Biochemist: The target is an SGNH domain-containing protein from Pseudomonas: MSKWINETKDLDFIIMAAAWSGHGDSLVSLSADDNRRGPVLMYDAFTELLGHLKLDGRKLLFLGEVPRLDSNYNACAAASLSIPFRHCNYDFRHMNYGKISARHEPYNSVLTQLASDWGAKVLLPSKVMCTPTNCGTIFAGEFVYRDNNHLRRNLKPETNAALANIIGLDDFVDKL
The starting minibinder is: SDFEESEEEKDVFFVRIGGKVIELRPVELRFPGLNEPFYVDVASVRPDDDDDDDDDVVALSSLLDVDDD

In silico complex, binder last:
Amino acid sequence: MSKWINETKDLDFIIMAAAWSGHGDSLVSLSADDNRRGPVLMYDAFTELLGHLKLDGRKLLFLGEVPRLDSNYNACAAASLSIPFRHCNYDFRHMNYGKISARHEPYNSVLTQLASDWGAKVLLPSKVMCTPTNCGTIFAGEFVYRDNNHLRRNLKPETNAALANIIGLDDFVDKL
Amino acid sequence: SDFEESEEEKDVFFVRIGGKVIELRPVELRFPGLNEPFYVDVASVRPDDDDDDDDDVVALSSLLDVDDD
């Protein structure tokens, strides 16, 4: 990855997107006396990686995850929106911000720090798709999740545009 | 402290954001001393003006829908 970026000079910008919390929560040092947690391990690993990059004035963006929801009510929500007279007893329009925030904040903080350290941009979908009290699940009239942490692949073009706008991706791409 | 990256180019795919088509390249990052790799999508601008019926262009959700498989 770093070698390819360093050798491919005609790139206008670089976006790095990953399942940051999913990878981070699974990270363990192979050294028996290393007790560092996933966020610290991820920060140190990416600091080493970024030290080998030669951006040469190119912009770098770290793109965070969409909110990871509790999956227990996603099927219920999808059925209630698409099948007449089917209802969902869960409040699938409002998701508990506290659980979602606790899940993402360690990794959002790592990405923010890496961006600050290296002069990169950072976009954090979980911080704009959520307010302090609620995480939205419906955009442009459409329920956007297919499970607890994946968006539907068949979202309408206007829904994709609304997400790109809210997250700030269209602004980032347009200002290149 | 050294890291190792896989050089395999896997399935490249494309996402439309604004008026631009963005090329996505999945990359496997192996960090020495860690138990598992990271899978990162690395995106850059493809200079084509686009076309409406390009079946290679996937939804924005593909960029946001990364897995740790």

Structural biologist: Every structure here is computed, and every binding outcome is inferred from those models, never measured.

Biochemist: True or false: p.Gly33Phe + p.Asp41Thr changes binding very little.

Structural biologist: False; predicted binding improves, making this mutant the incumbent. Binder loop residue 33 keeps its backbone hydrogen bond to target Leu30, and its new ring lies against Asp44 and Ala45, plausibly burying more surface. Binder Thr41 preserves the backbone pairing with target Ala17. Neither substitution can be credited alone.

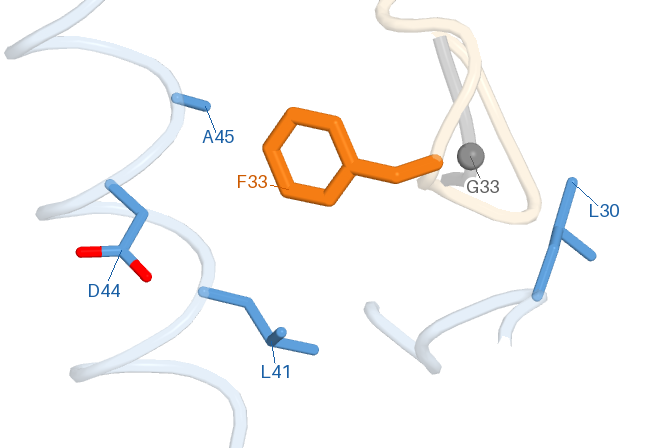
p.Gly33Phe beside target Leu30, Asp44 and Ala45, with the old residue gray, the new orange and the target blue. These views use one predicted model apiece and draw its polar contacts as dashes; a bond that most other predictions lack is treated as absent in the text.

Biochemist: I only have budget for improvements. Does p.Arg16Glu + p.Asn35Lys + p.Glu36Gln qualify?

Structural biologist: It doesn't; predicted binding is flat. Binder residue 35 loses side-chain hydrogen bonds to the target's Ser26 and Val28 backbone, while neighbouring Gln36 gains one to Val28, perhaps compensating. Binder position 16 has no lasting contact either way.

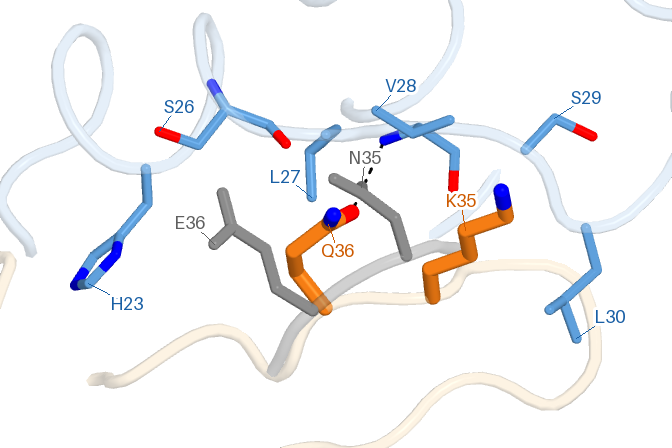
p.Asn35Lys + p.Glu36Gln near target Ser26 through Leu30.

Biochemist: Before I order p.Arg25Val + p.Asn35Leu + p.Leu60Tyr, does it hurt binding?

Structural biologist: Yes, modelled binding suffers. Binder Leu35 cannot make asparagine's side-chain hydrogen bonds, and the bulkier helix residue Tyr60 shifts from target Leu163 and Ala164 to Ile167 and Leu169. Either could be costly. Binder residue 25 still meets target Trp4.

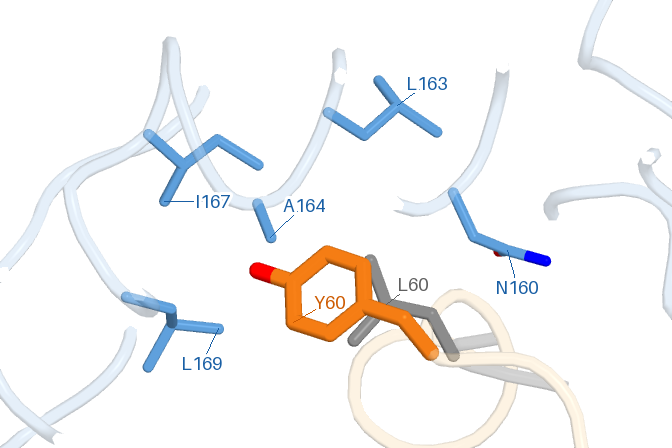
p.Leu60Tyr among target Asn160, Leu163, Ile167 and Leu169.

Biochemist: Does p.Ile22Leu + p.Val45Asn + p.Leu64Phe disrupt association?

Structural biologist: No, association is predicted to strengthen, and this becomes the incumbent. Binder Asn45 adds hydrogen bonds to the backbone of target Asp12 and Phe13, which valine's side chain cannot do. Binder Phe64 stays in the target's hydrophobic patch of Leu63, Val66 and Leu151, trading Ile167 for Pro125. Binder Leu22 keeps the same partners.

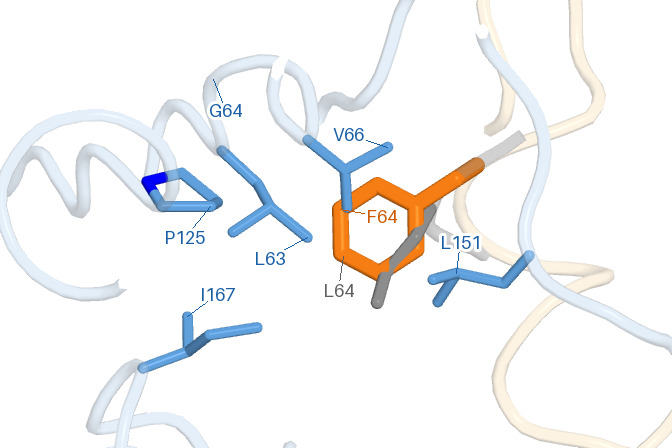
p.Leu64Phe among target Leu63, Val66, Pro125 and Leu151.

Biochemist: Explain briefly how p.Val42Ile + p.Ser44Glu + p.Pro47Ser changes binding.

Structural biologist: It leaves computed binding as is. Binder strand residue 42 exchanges target Met1 for Trp4 and Met16, Glu44 reaches target Leu11, and residue 47 loses a glancing contact with target Asp10. Gains and losses may cancel.

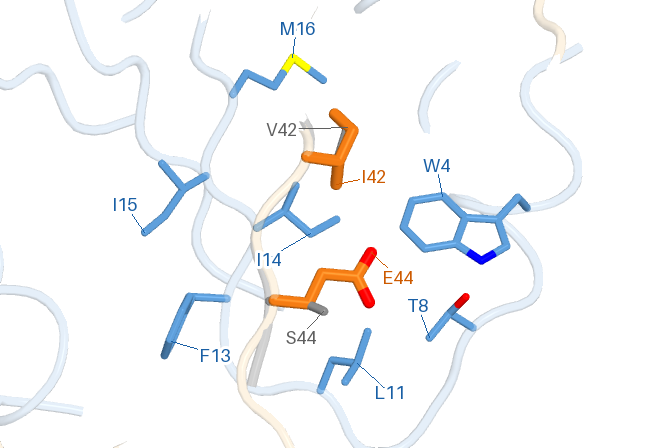
p.Val42Ile + p.Ser44Glu near target Trp4, Leu11 and Met16.

Biochemist: True or false: against the incumbent, p.Asp2Ile + p.Glu5Leu + p.Asn35His changes binding very little.

Structural biologist: True, as predicted by the models. Binder residue 5 loses hydrogen bonds to target Met1 and Ser2, and His35 keeps only its backbone bond to target Val28, so the lost bonds appear dispensable here. Binder position 2 still just grazes target Glu48.

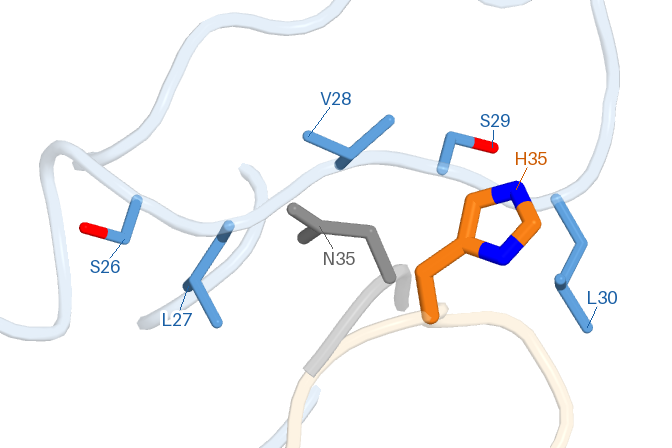
p.Asn35His beside target Ser26, Val28 and Leu30.

Biochemist: Does p.Phe3Ile + p.Asn35Lys + p.Val42Ile earn a place in my improvements budget?

Structural biologist: It doesn't; expected binding stays level. Binder Ile3 retains target Glu48 and Leu49 but loses His52. Binder Lys35 again sheds hydrogen bonds while touching target Leu30, and binder Ile42 adds target Met16.

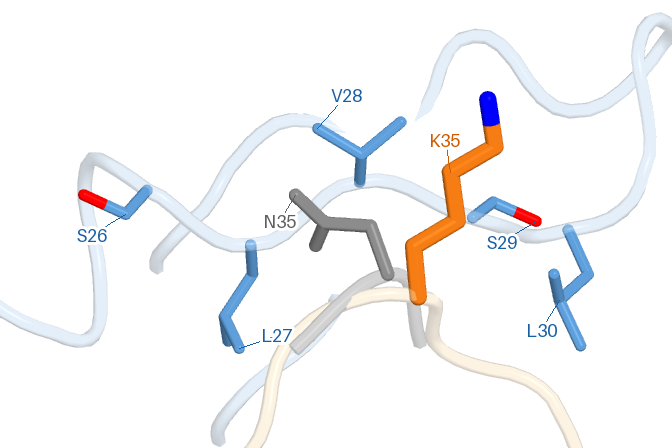
p.Asn35Lys alongside target Ser26 through Leu30.

Biochemist: Before p.Ile17Val + p.Ala43Gly + p.Asp65Arg goes on the order sheet, does it hurt?

Structural biologist: Yes, predicted binding suffers. Binder residue 43 loses its backbone pairing and packing with target Ile15, possibly because flexible glycine supports strands poorly. Binder Arg65 replaces salt bridges to target Arg146 and Arg153 with a like charge. Binder Val17 still contacts target Leu169 and Val173.

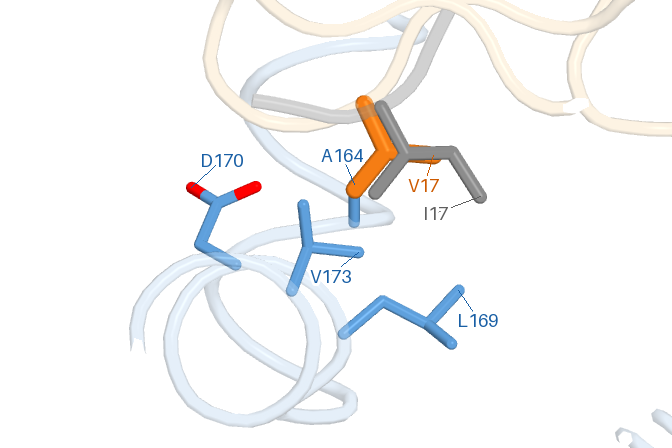
p.Ile17Val near target Leu169 and Val173.

Biochemist: Does p.Glu36Lys + p.Val66Ile disrupt association?

Structural biologist: No, modelled association is unaffected. Binder residue 36 stays against target Ser26 despite the charge reversal, and hydrogen-bonds to it. Binder Ile66 touches target Ala17 as well as Ala18, without evident benefit.

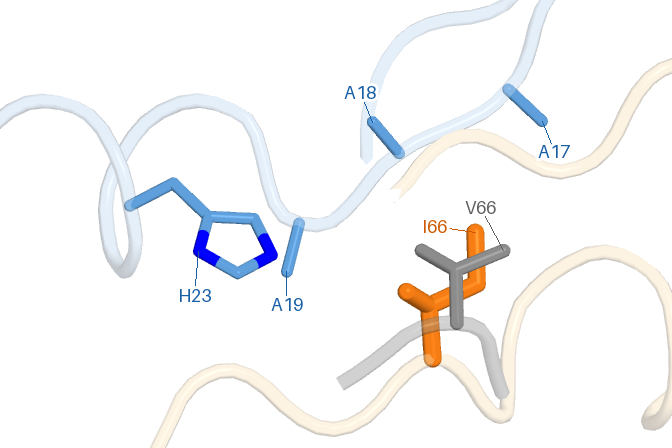
p.Val66Ile beside target Ala17, Ala18 and Ala19.

Biochemist: How does p.Leu29Tyr + p.Asp65Lys change binding?

Structural biologist: Predicted binding stays about the same. Binder Tyr29 keeps target Leu49 but loses Phe46, and binder Lys65 forfeits both salt bridges. The contacts don't explain this tolerance, but it suggests that charge reversal alone may not account for the Arg65 mutant's decline.

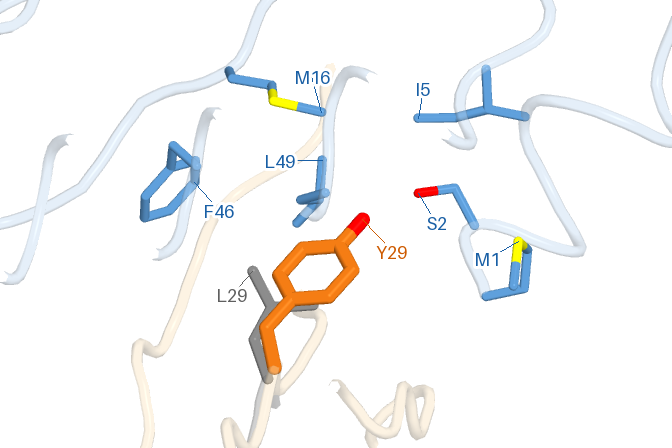
p.Leu29Tyr near target Phe46 and Leu49.

Biochemist: True or false: p.Pro32Val + p.Ala43Trp + p.Phe64Tyr makes little difference.

Structural biologist: False; computed binding deteriorates. Binder Tyr64 hydrogen-bonds to the backbone of target Gly64 but leaves Leu63, Pro125 and Leu151, suggesting that its hydroxyl suits this greasy patch poorly. Binder Val32 still skims target Leu30, and binder Trp43 still pairs with target Ile15, though its bulk could contribute.

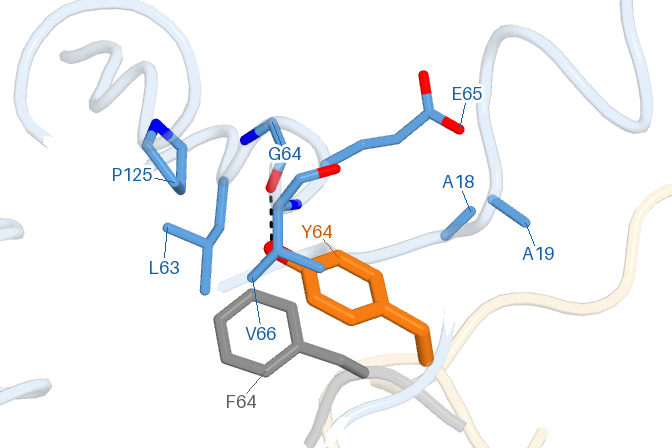
p.Phe64Tyr among target Leu63, Gly64, Val66 and Pro125.

Biochemist: I can only fund tighter binders. Does p.Ser44Val + p.Val66Ser qualify?

Structural biologist: It qualifies; predicted binding goes up, giving a new incumbent. Where serine only brushed the target, binder Val44, a good strand former, nestles against target Trp4, Leu11 and Ile14. Binder Ser66 keeps target Ala18 and adds a hydrogen bond to the Ala19 backbone. Either substitution, or both, could be responsible.

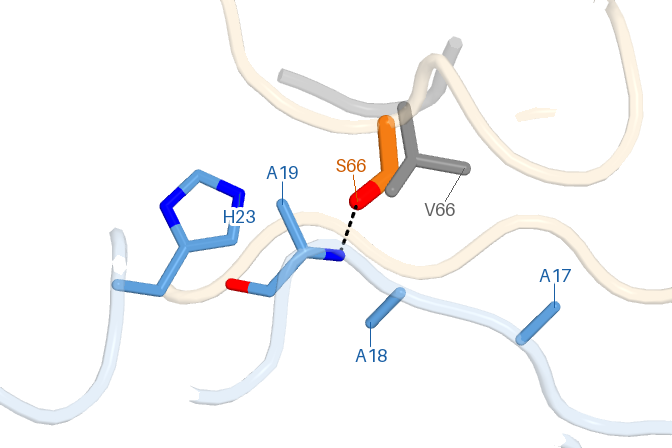
p.Val66Ser beside target Ala18, Ala19 and His23.

Biochemist: Before I order p.Phe3Ile + p.Glu5Ile + p.Glu36Gln, does it hurt binding?

Structural biologist: No, it is predicted to help, and becomes the incumbent. Binder residue 5 leaves target Met1 for Glu48, Leu49 and His52, the surface binder Phe3 covered. Binder Ile3 bonds through its backbone to target His52, binder Glu7 picks up target Met1 and Ser2, and binder Gln36 stays by target Ser26. Ile3, Gln36 and a leucine at 5 each appeared in neutral mutants, so this particular rearrangement may be what matters.

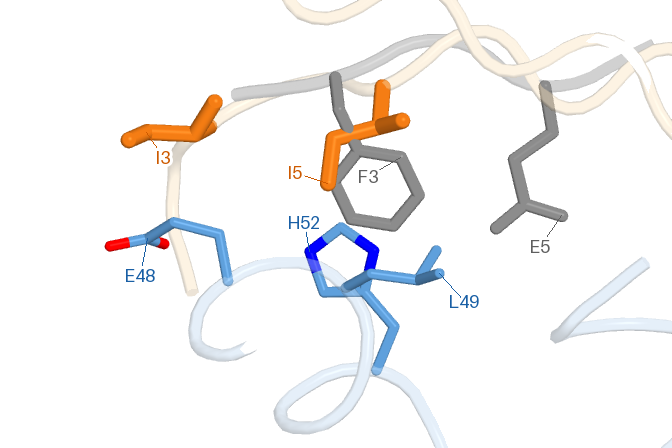
p.Phe3Ile + p.Glu5Ile near target Glu48, Leu49 and His52, with the old binder laid onto the new pose.

Biochemist: Does p.Asn35Lys + p.Val40Ile + p.Val42Ile disrupt association?

Structural biologist: Yes, modelled association weakens. Binder Lys35 loses side-chain hydrogen bonds, Ile40 keeps target Phe46 and adds Ala18, and binder Ile42 stays on target Met1. Elsewhere, binder Ile5 loses target Glu48 and His52. Lys35 and Ile42 were tolerated together earlier, so crowding by Ile40 is a suspect, although the background differs.

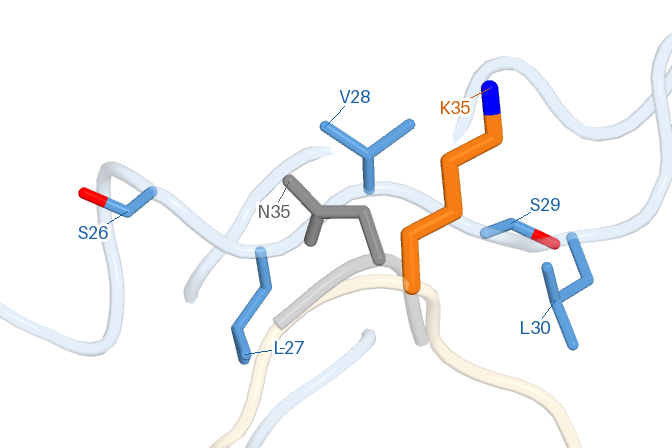
p.Asn35Lys next to target Val28, Ser29 and Leu30.

Biochemist: Explain briefly what p.Tyr39Gln + p.Pro47His + p.Ser66Leu does to binding.

Structural biologist: It erodes predicted binding. Binder Leu66 touches target Ala17 and Ala18 but loses hydrogen bonds to Ala19 and His23, and adjacent Asp67 loses contacts too. That seems the likeliest cause, since binder Gln39 retains target His23 and binder His47 gains a hydrogen bond to target Asp10.

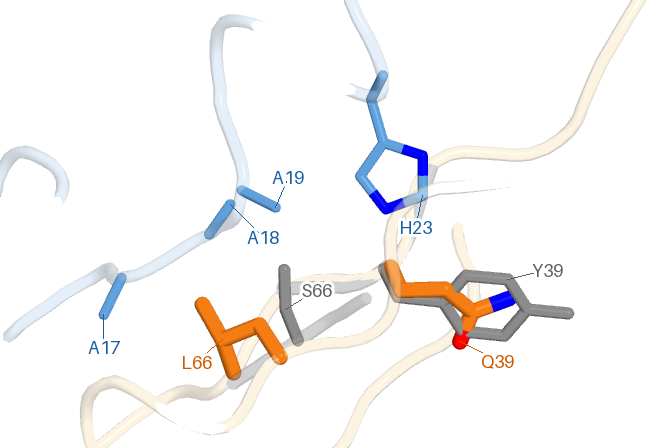
p.Tyr39Gln + p.Ser66Leu near target Ala18, Ala19 and His23.

Biochemist: Which design is best overall?

Structural biologist: The incumbent, carrying p.Phe3Ile + p.Glu5Ile + p.Ile22Leu + p.Gly33Phe + p.Glu36Gln + p.Asp41Thr + p.Ser44Val + p.Val45Asn + p.Leu64Phe + p.Val66Ser. It is predicted to bind far better than the start, with a confidently modelled interface.
Its sequence is: SDIEISEEEKDVFFVRIGGKVLELRPVELRFPFLNQPFYVTVAVNRPDDDDDDDDDVVALSSLFDSDDD

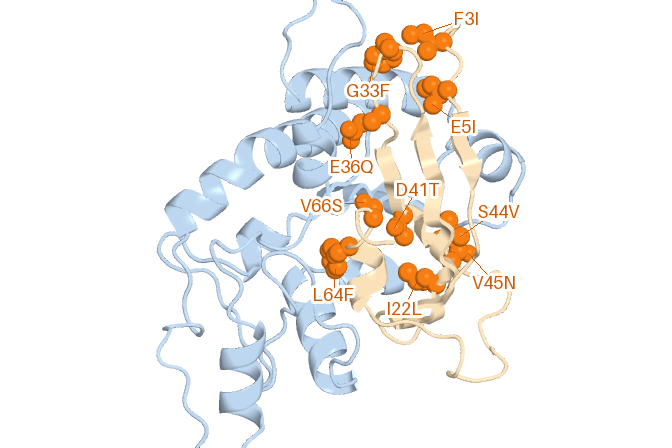
The final complex, with the target pale blue, the binder pale orange and side chains that differ from the start as orange spheres.

Biochemist: What does this target want from a binder?

Structural biologist: The predictions favor a strand whose residues 41 and 43 pair with the backbone of target Ala17 and Ile15, surrounded by hydrophobic contacts. Binder Val44 sits by target Trp4 and Leu11; binder Ile5, Leu29, Phe31, Phe33 and Phe38 line the target helix spanning Met42 to His52; and binder Phe64 occupies the patch around target Leu151. Small polar side chains are favored at binder 45 and 66, where target backbone is within hydrogen-bonding reach. Binder positions 35, 36 and even 65 can tolerate change.

The models argue against binder glycine or tryptophan at 43, tyrosine at 60 or 64, isoleucine at 40 and leucine at 66. Each came with other substitutions, so those warnings remain inferences.